The target is a 3-hydroxyacyl-ACP dehydratase FabZ family protein from Streptococcus.

Target sequence: MDKISMIDNIIYLDTHRIITERRLTMSEDVFGDHFPLFPVLPGVLLLEMISQSLTLFLASFQFPNFFELNFEKVKFQNYARPGDCLKAEIVLKKETIKEYTFSADIKTDTKSIAKIKKIKIIKKGY

Starting nanobody, numbered sequentially along the chain: EVQLVESGGGLVQPGGSLRLSCAASGRTSSIRKIGWFRQAPGQEREFVALINFVFDTTDYSDSAKGRFTISRDNAKNTVYLQMNSLKPEDTGVYFCAAQTRPFGPFDYWGQGTQVTVSS

Here is the predicted structure of the unmutated complex.
Amino acid sequence: MDKISMIDNIIYLDTHRIITERRLTMSEDVFGDHFPLFPVLPGVLLLEMISQSLTLFLASFQFPNFFELNFEKVKFQNYARPGDCLKAEIVLKKETIKEYTFSADIKTDTKSIAKIKKIKIIKKGY
Amino acid sequence: EVQLVESGGGLVQPGGSLRLSCAASGRTSSIRKIGWFRQAPGQEREFVALINFVFDTTDYSDSAKGRFTISRDNAKNTVYLQMNSLKPEDTGVYFCAAQTRPFGPFDYWGQGTQVTVSS
């Protein structure tokens, strides 16, 4: 079973951050029977968007394909709905010998959807 | 394009102190972090301490915490490792290393300086 892509495009990339986008349409399987009178994107798919965005970010710098993610201090602020264009911004905040720490923010033009204060990625080797 | 030269190693008695220096030259503006590593004969190289210039932070191994201090002198392009309360298990060749690419490995290494802690 192929994984649902939560990224349409990378719209910005440098050494400190990546910004991706995803337009949500009514034909998305993720809106199926889930809340049929008020379709919303499940929170786990917002986290999946962030995971996929981090994967693209690290792959842009030839980082290994797999790593363990730890999400901390997750805050869901508003629902993501059909018609929304989500922008996920992921920013590198800290680096130690063992790990990278990022923050993430998902929003639309009009509302903040989710914020994650700390996302940790465990480094392999030096 | 970056060169690192360690100095300050030597023979010292247990409980003593040494200060190692890591002098950087070449394209030093590209350096994102400098770390100290050590290797005893027959052992794998192990992390000791690092200083991160991007975030202005330091990090230490468990064995180094409380005894070793990493610092820098920007005017001299030099990073120091102050090692106090030295123990025989601190014996080894100490290398400094630099990372110059985001998310990359330590890509430049010095030649190493010997530290021997023995009676």

All structures and binding effects here are computed predictions, with no experiments behind them.

## Round 1

Q: What do Leu50→Arg in the binder's CDR2 and Phe106→Asp in its CDR3 do?

A: They are predicted to weaken binding greatly. Leu50 rests against the target's Ile97, and Phe106 against Ile97 and Tyr126, but the variant has no reliable bound structure. Charges probably suit this hydrophobic patch poorly. The starting design remains the reference, the best so far.

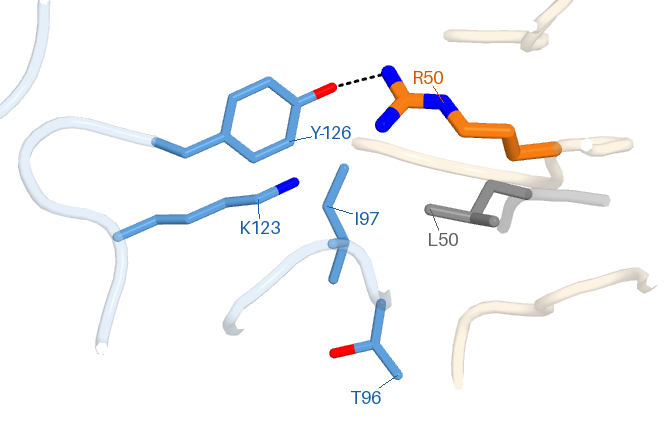
Leu50→Arg near the target's Ile97 and Tyr126, with the old side chain gray, the new one orange and target residues blue. Each close-up shows one of several predicted models, with close polar atoms joined by dashes; only those that persist from model to model count as bonds in the text.

## Round 2

Q: How does the binder fare with Phe55→Met in CDR2 and Phe103→Leu in CDR3?

A: It is expected to be a much weaker binder. Phe55 lies along a target strand, from Leu92 to Glu95. Phe103 sits in a pocket formed by the target's helical Phe57, Leu58 and Phe61, together with Phe63, Leu92, Tyr100 and Phe102. With both rings gone, no dependable placement emerges, suggesting that hydrophobicity alone is insufficient.

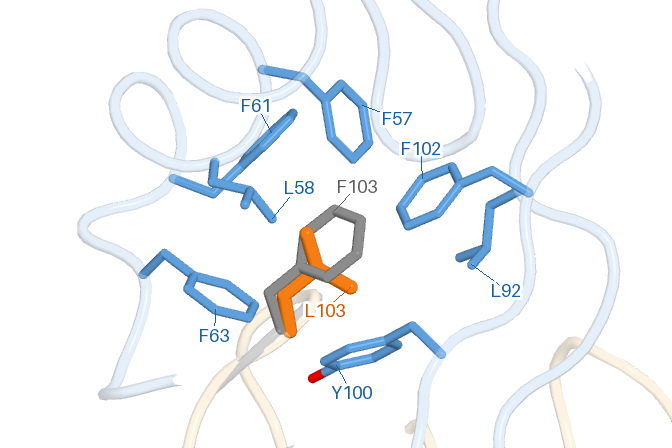
Phe103→Leu among the target's Phe57, Leu58, Phe61 and Tyr100.

## Round 3

Q: What follows from Ser29→Phe in CDR1 with Phe103→Tyr?

A: The pair is predicted to strengthen binding, and both changes enter the reference. Tyr103 keeps the pocket contacts and hydrogen-bonds to the backbone of the target's Thr15, presumably through its hydroxyl, although the binder's backbone bond to the target's Tyr100 disappears. Elsewhere, the binder's Asn52 gains a hydrogen bond to the target's Glu95, while Leu50 leaves Ile97. Position 29 makes no lasting contact before or after, so tyrosine is the likelier contributor.

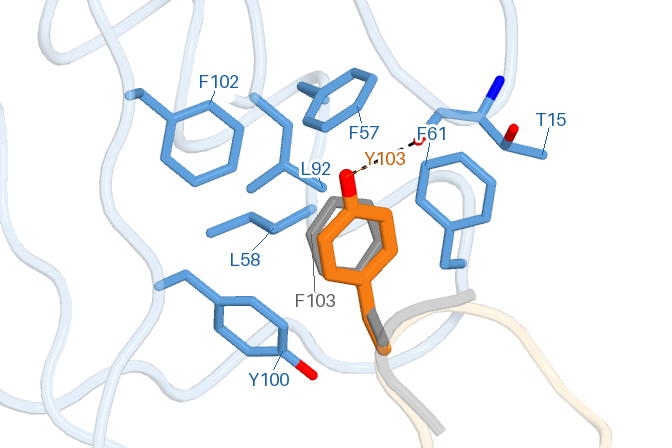
Phe103→Tyr with the target's Thr15, Phe57, Phe61 and Tyr100.

## Round 4

Q: What happens with Pro102→Ser and Tyr103→Gly, neighbors in CDR3?

A: A large loss of affinity is predicted. The binder's Pro102 normally leans on the target's Thr15 and Phe61, next to the pocket that Tyr103 fills. The variant cannot be placed with confidence, plausibly because it gives up the large ring and loosens the loop at once.

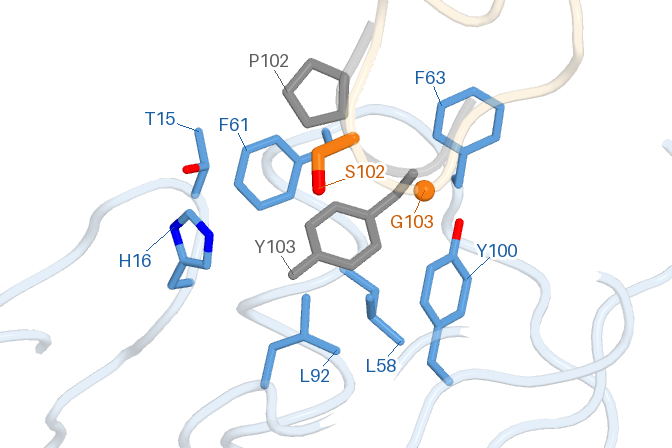
Tyr103→Gly and Pro102→Ser, overlaid on the earlier design's pose, near the target's Thr15, Phe61 and Tyr100.

## Round 5

Q: What is the effect of Tyr103→Phe with Asp107→Asn, also in CDR3?

A: This variant is expected to be a weaker binder. Phenylalanine retains most pocket contacts but loses the target's Phe63 and the bond to Thr15. The binder's Asn52 also releases Glu95, and Phe106 leaves Ile97 as Leu50 returns to it. Position 107 has no steady contact either way. This supports a role for the hydroxyl without isolating it.

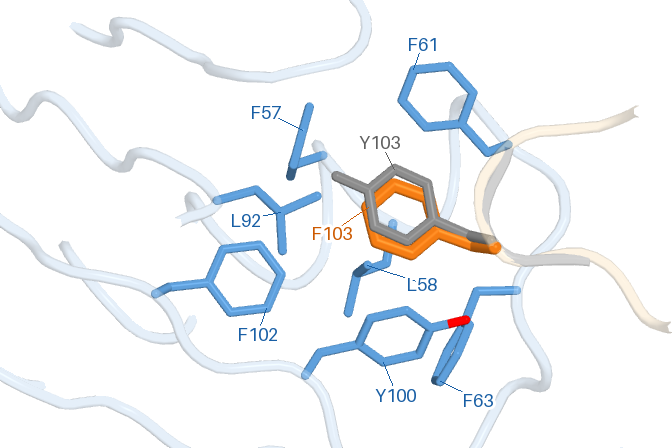
Tyr103→Phe beside the target's Phe57, Phe61, Phe63 and Tyr100.

## Round 6

Q: Where do Val54→His in CDR2 and Tyr103→Val lead?

A: They are predicted to weaken binding. His54 settles against the target's His16, which valine only grazes. Val103, however, no longer reaches the target's Thr15, Phe57, Leu92 or Phe102, and the binder's Phe106 loses Ile97. A new backbone bond from the binder's Gly104 to Tyr100 and closer contact between its Lys33 and Glu95 apparently cannot compensate for an underfilled pocket.

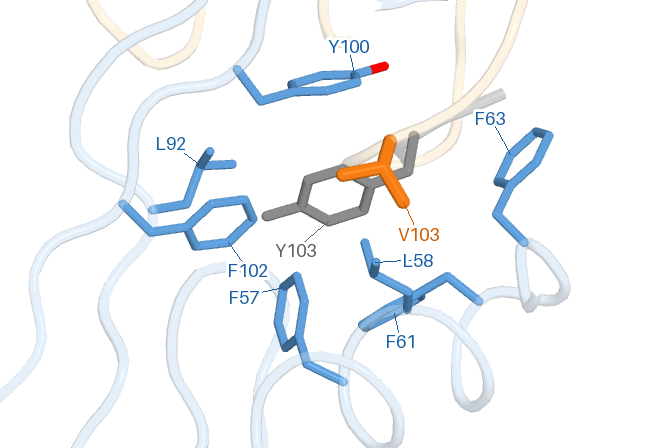
Tyr103→Val with the target's Phe57, Leu58, Leu92 and Phe102.

## Round 7

Q: How do Arg32→Lys in CDR1 and Tyr103→Trp affect the binder?

A: Predicted binding becomes far weaker, and no credible complex is obtained. In the reference, Arg32 only brushes the target's Thr15, while Tyr103 occupies the pocket. Tryptophan may be too bulky there and lacks the hydroxyl, but the lysine could also be responsible.

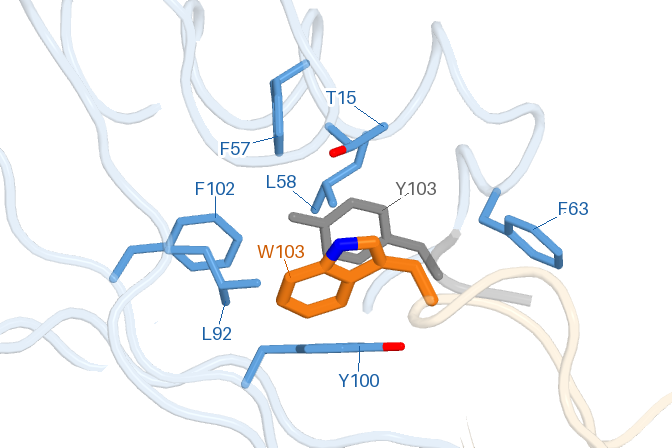
Tyr103→Trp, overlaid on the earlier design's pose, among the target's Thr15, Phe57 and Tyr100.

## Round 8

Q: What comes of Lys33→Ser in CDR1 with Pro105→Gly in CDR3?

A: Predicted binding is essentially unchanged, and the reference stays. Lys33 forms a salt bridge with the target's Glu95 but also lies near its positively charged Lys123. Serine drops both interactions, so attraction and repulsion may roughly cancel. Position 105 just skims the target's Tyr126 as either proline or glycine.

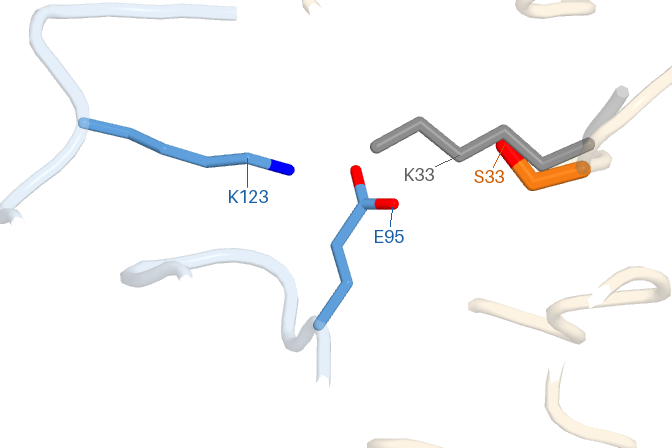
Lys33→Ser near the target's Glu95 and Lys123.

## Round 9

Q: What if the binder takes Phe55→Asp and Phe106→Ile?

A: The result is expected to be a weaker binder. Asp55 gives up the ring's contacts with the target's Leu92 and Glu95, and its charge may be unwelcome near that glutamate. Ile106 stays on the target's Tyr126 and adds a hydrogen bond between their backbones, but loses Ile97. The binder's Asn52 no longer bonds to Glu95, although its Lys33 escapes Lys123.

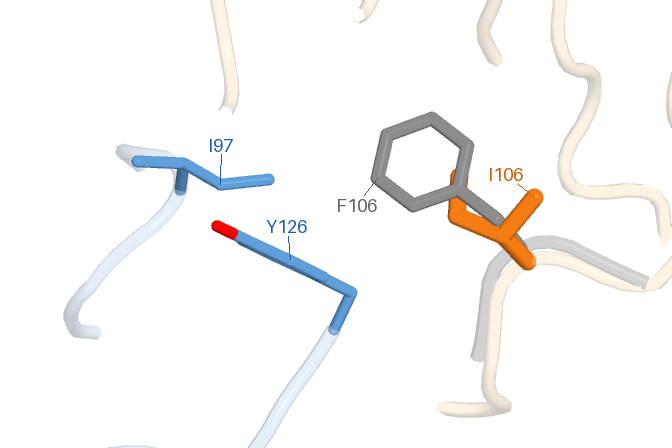
Phe106→Ile beside the target's Ile97 and Tyr126.

## Round 10

Q: How does Lys33→Ser fare alongside Gln99→Ile in CDR3?

A: This combination is predicted to strengthen binding and becomes the reference. Serine again removes both the salt bridge to the target's Glu95 and the like-charge encounter with Lys123. Gln99 lightly touches the target's Glu95 and Tyr100, and Ile99 only Glu95, so the contacts do not explain the gain. Comparison with round 8 points toward isoleucine, perhaps through loop shape, but that variant also carries Gly105.

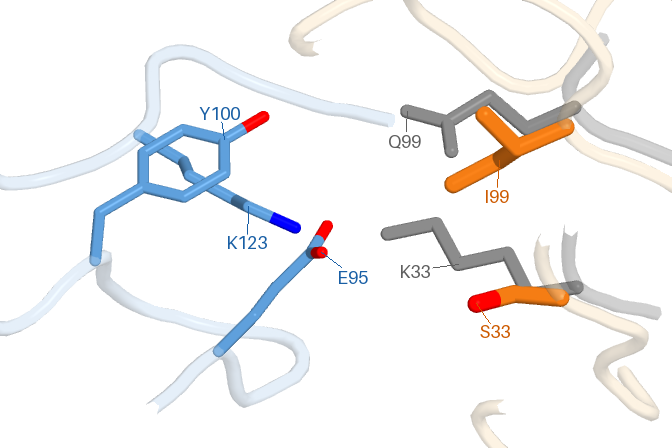
Lys33→Ser and Gln99→Ile with the target's Glu95, Tyr100 and Lys123.

## Round 11

Q: What do Asn52→Leu in CDR2 and Pro102→Val bring?

A: They are predicted to weaken binding sharply, leaving no trustworthy bound arrangement. Leucine cannot reproduce the hydrogen bond from Asn52 to the target's Glu95. Valine lacks the ring with which the binder's Pro102 meets Thr15 and Phe61 and restrains its own loop. Either loss could matter.

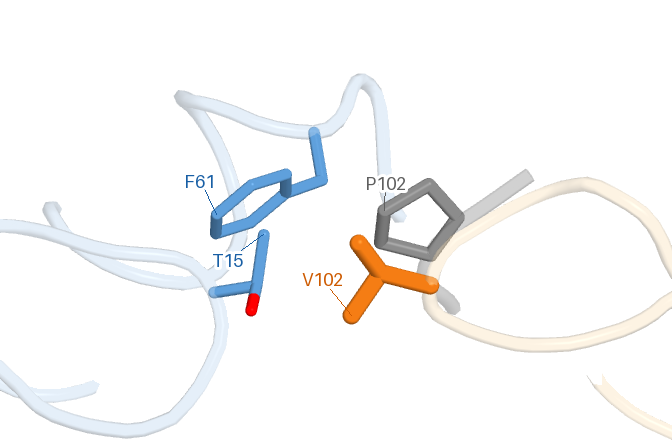
Pro102→Val, overlaid on the earlier design's pose, near the target's Thr15 and Phe61.

## Round 12

Q: What is the result of Val54→Ala with Tyr103→Leu?

A: Weaker binding is expected. Val54 now sits against the target's His16, which alanine scarcely reaches. Leu103 keeps much of the pocket and makes a backbone bond to the target's Tyr100, but loses its Phe102 and the Thr15 bond. The binder's Arg32 gains a salt bridge to Glu95, and its Leu50 meets Thr96, yet these seem not to offset the smaller side chains.

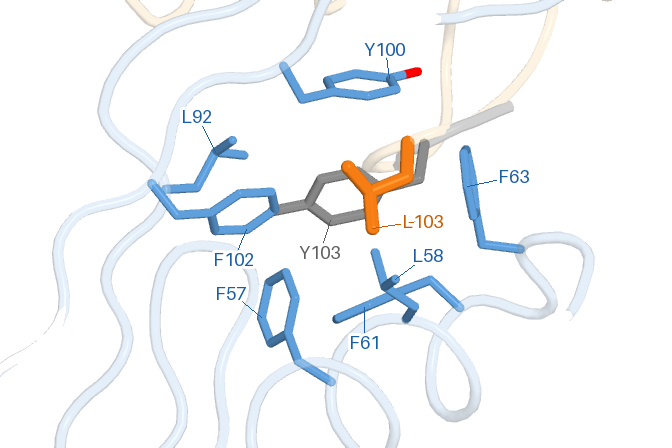
Tyr103→Leu among the target's Phe57, Leu58, Tyr100 and Phe102.

## Round 13

Q: How does the binder respond to Arg32→Lys with Phe106→Leu?

A: It is expected to be a far weaker binder. Lys32 loses arginine's faint touch on the target's Thr15, and Leu106 keeps Tyr126 but loses Ile97. These modest differences do not account for so large a drop. Arg32→Lys also appears in round 7, so arginine may matter more than its contacts suggest.

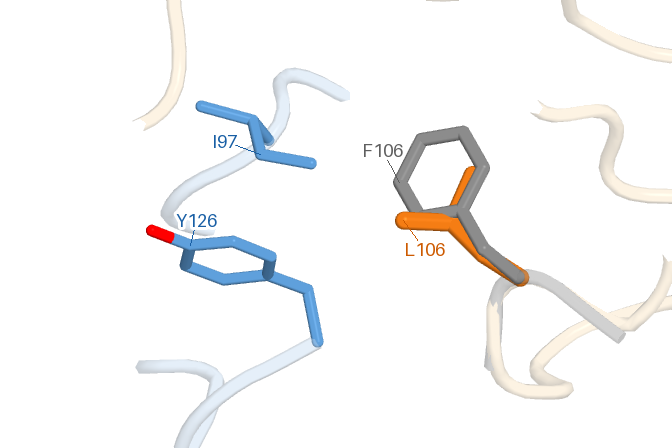
Phe106→Leu next to the target's Ile97 and Tyr126.

## Round 14

Q: What happens when Phe55→His is paired with Phe106→Met?

A: The two are predicted to weaken binding. Phe55 covers the target's Leu92 through Glu95, whereas the smaller, more polar histidine only grazes Leu92 and Glu95. Met106, like isoleucine and leucine before it, holds the target's Tyr126 but misses Ile97. The binder's Gly104 gains a backbone bond to Tyr100, apparently too little to replace the lost packing.

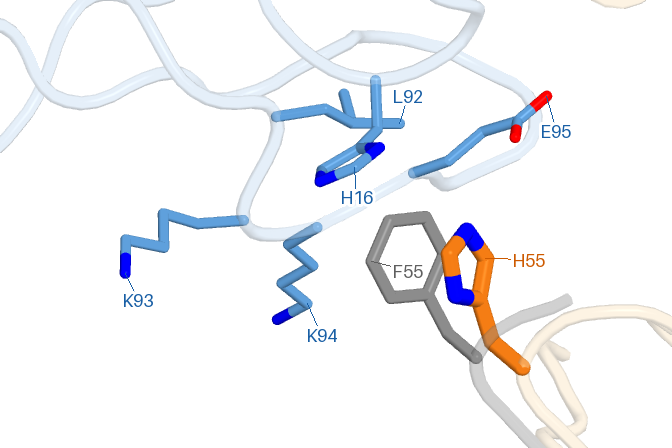
Phe55→His along the target's Leu92, Lys93, Lys94 and Glu95.

## Round 15

Q: What do Tyr103→Arg and Gly104→Ser do in CDR3?

A: A much weaker binder is expected, with no convincing placement on the target. Arginine would bring a charge into the hydrophobic pocket where Tyr103 sits, which is probably costly. Gly104 lies just within reach of the target's Tyr100, and serine might crowd or reshape the loop there.

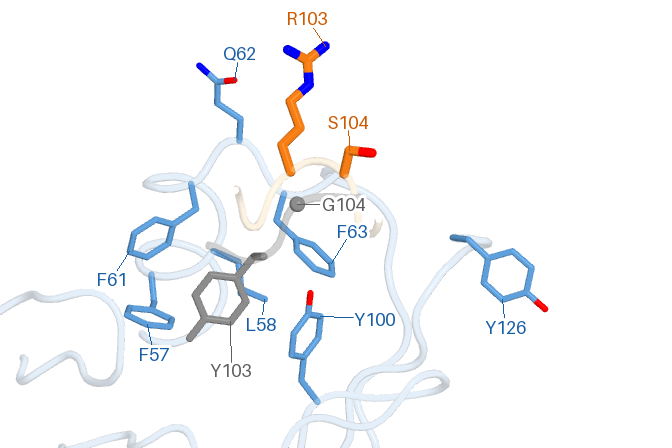
Tyr103→Arg and Gly104→Ser, overlaid on the earlier design's pose, near the target's Phe57, Phe61 and Tyr100.

## The design and its target

The best design overall comes from round 10 and carries Ser29→Phe, Lys33→Ser, Gln99→Ile and Phe103→Tyr. It is expected to be a much stronger binder than the starting nanobody, though its modelled interface is only moderately certain.

Final sequence: EVQLVESGGGLVQPGGSLRLSCAASGRTFSIRSIGWFRQAPGQEREFVALINFVFDTTDYSDSAKGRFTISRDNAKNTVYLQMNSLKPEDTGVYFCAAITRPYGPFDYWGQGTQVTVSS

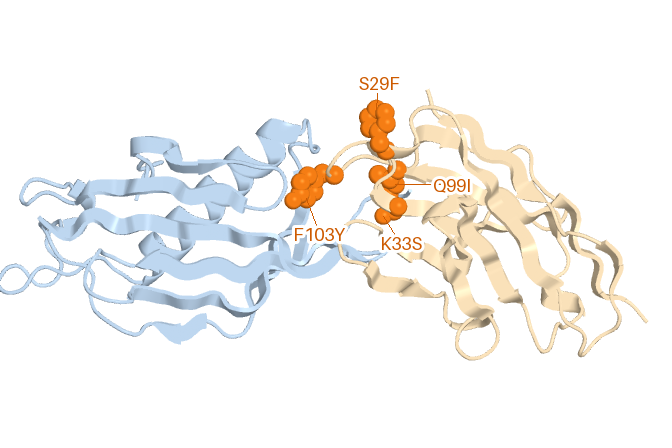
The whole final complex, with the target pale blue, the binder pale orange and side chains that differ from the start as orange spheres.

Since every round pairs two changes, preferences at single positions are inferences. The predictions favor tyrosine at binder position 103, filling the target's hydrophobic pocket and bonding to the Thr15 backbone, with Pro102 beside it. They favor phenylalanine at binder position 55, along the target's Leu92 to Glu95, and at 106, spanning its Ile97 and Tyr126. The binder's Leu50 and framework Phe37 and Phe47 add hydrophobic cover to that last patch.

Around these anchors, the favored binder keeps Asn52 bonded to the target's Glu95, Val54 against His16 and Asp59 bonded to the Ile97 backbone. It has serine at 33 and isoleucine at 99, and does without the Lys33 salt bridge. The predictions argue against charges at the hydrophobic sites, smaller or bulkier residues at 103, trading either anchoring phenylalanine for a non-aromatic or polar side chain, and replacing Pro102 or Arg32.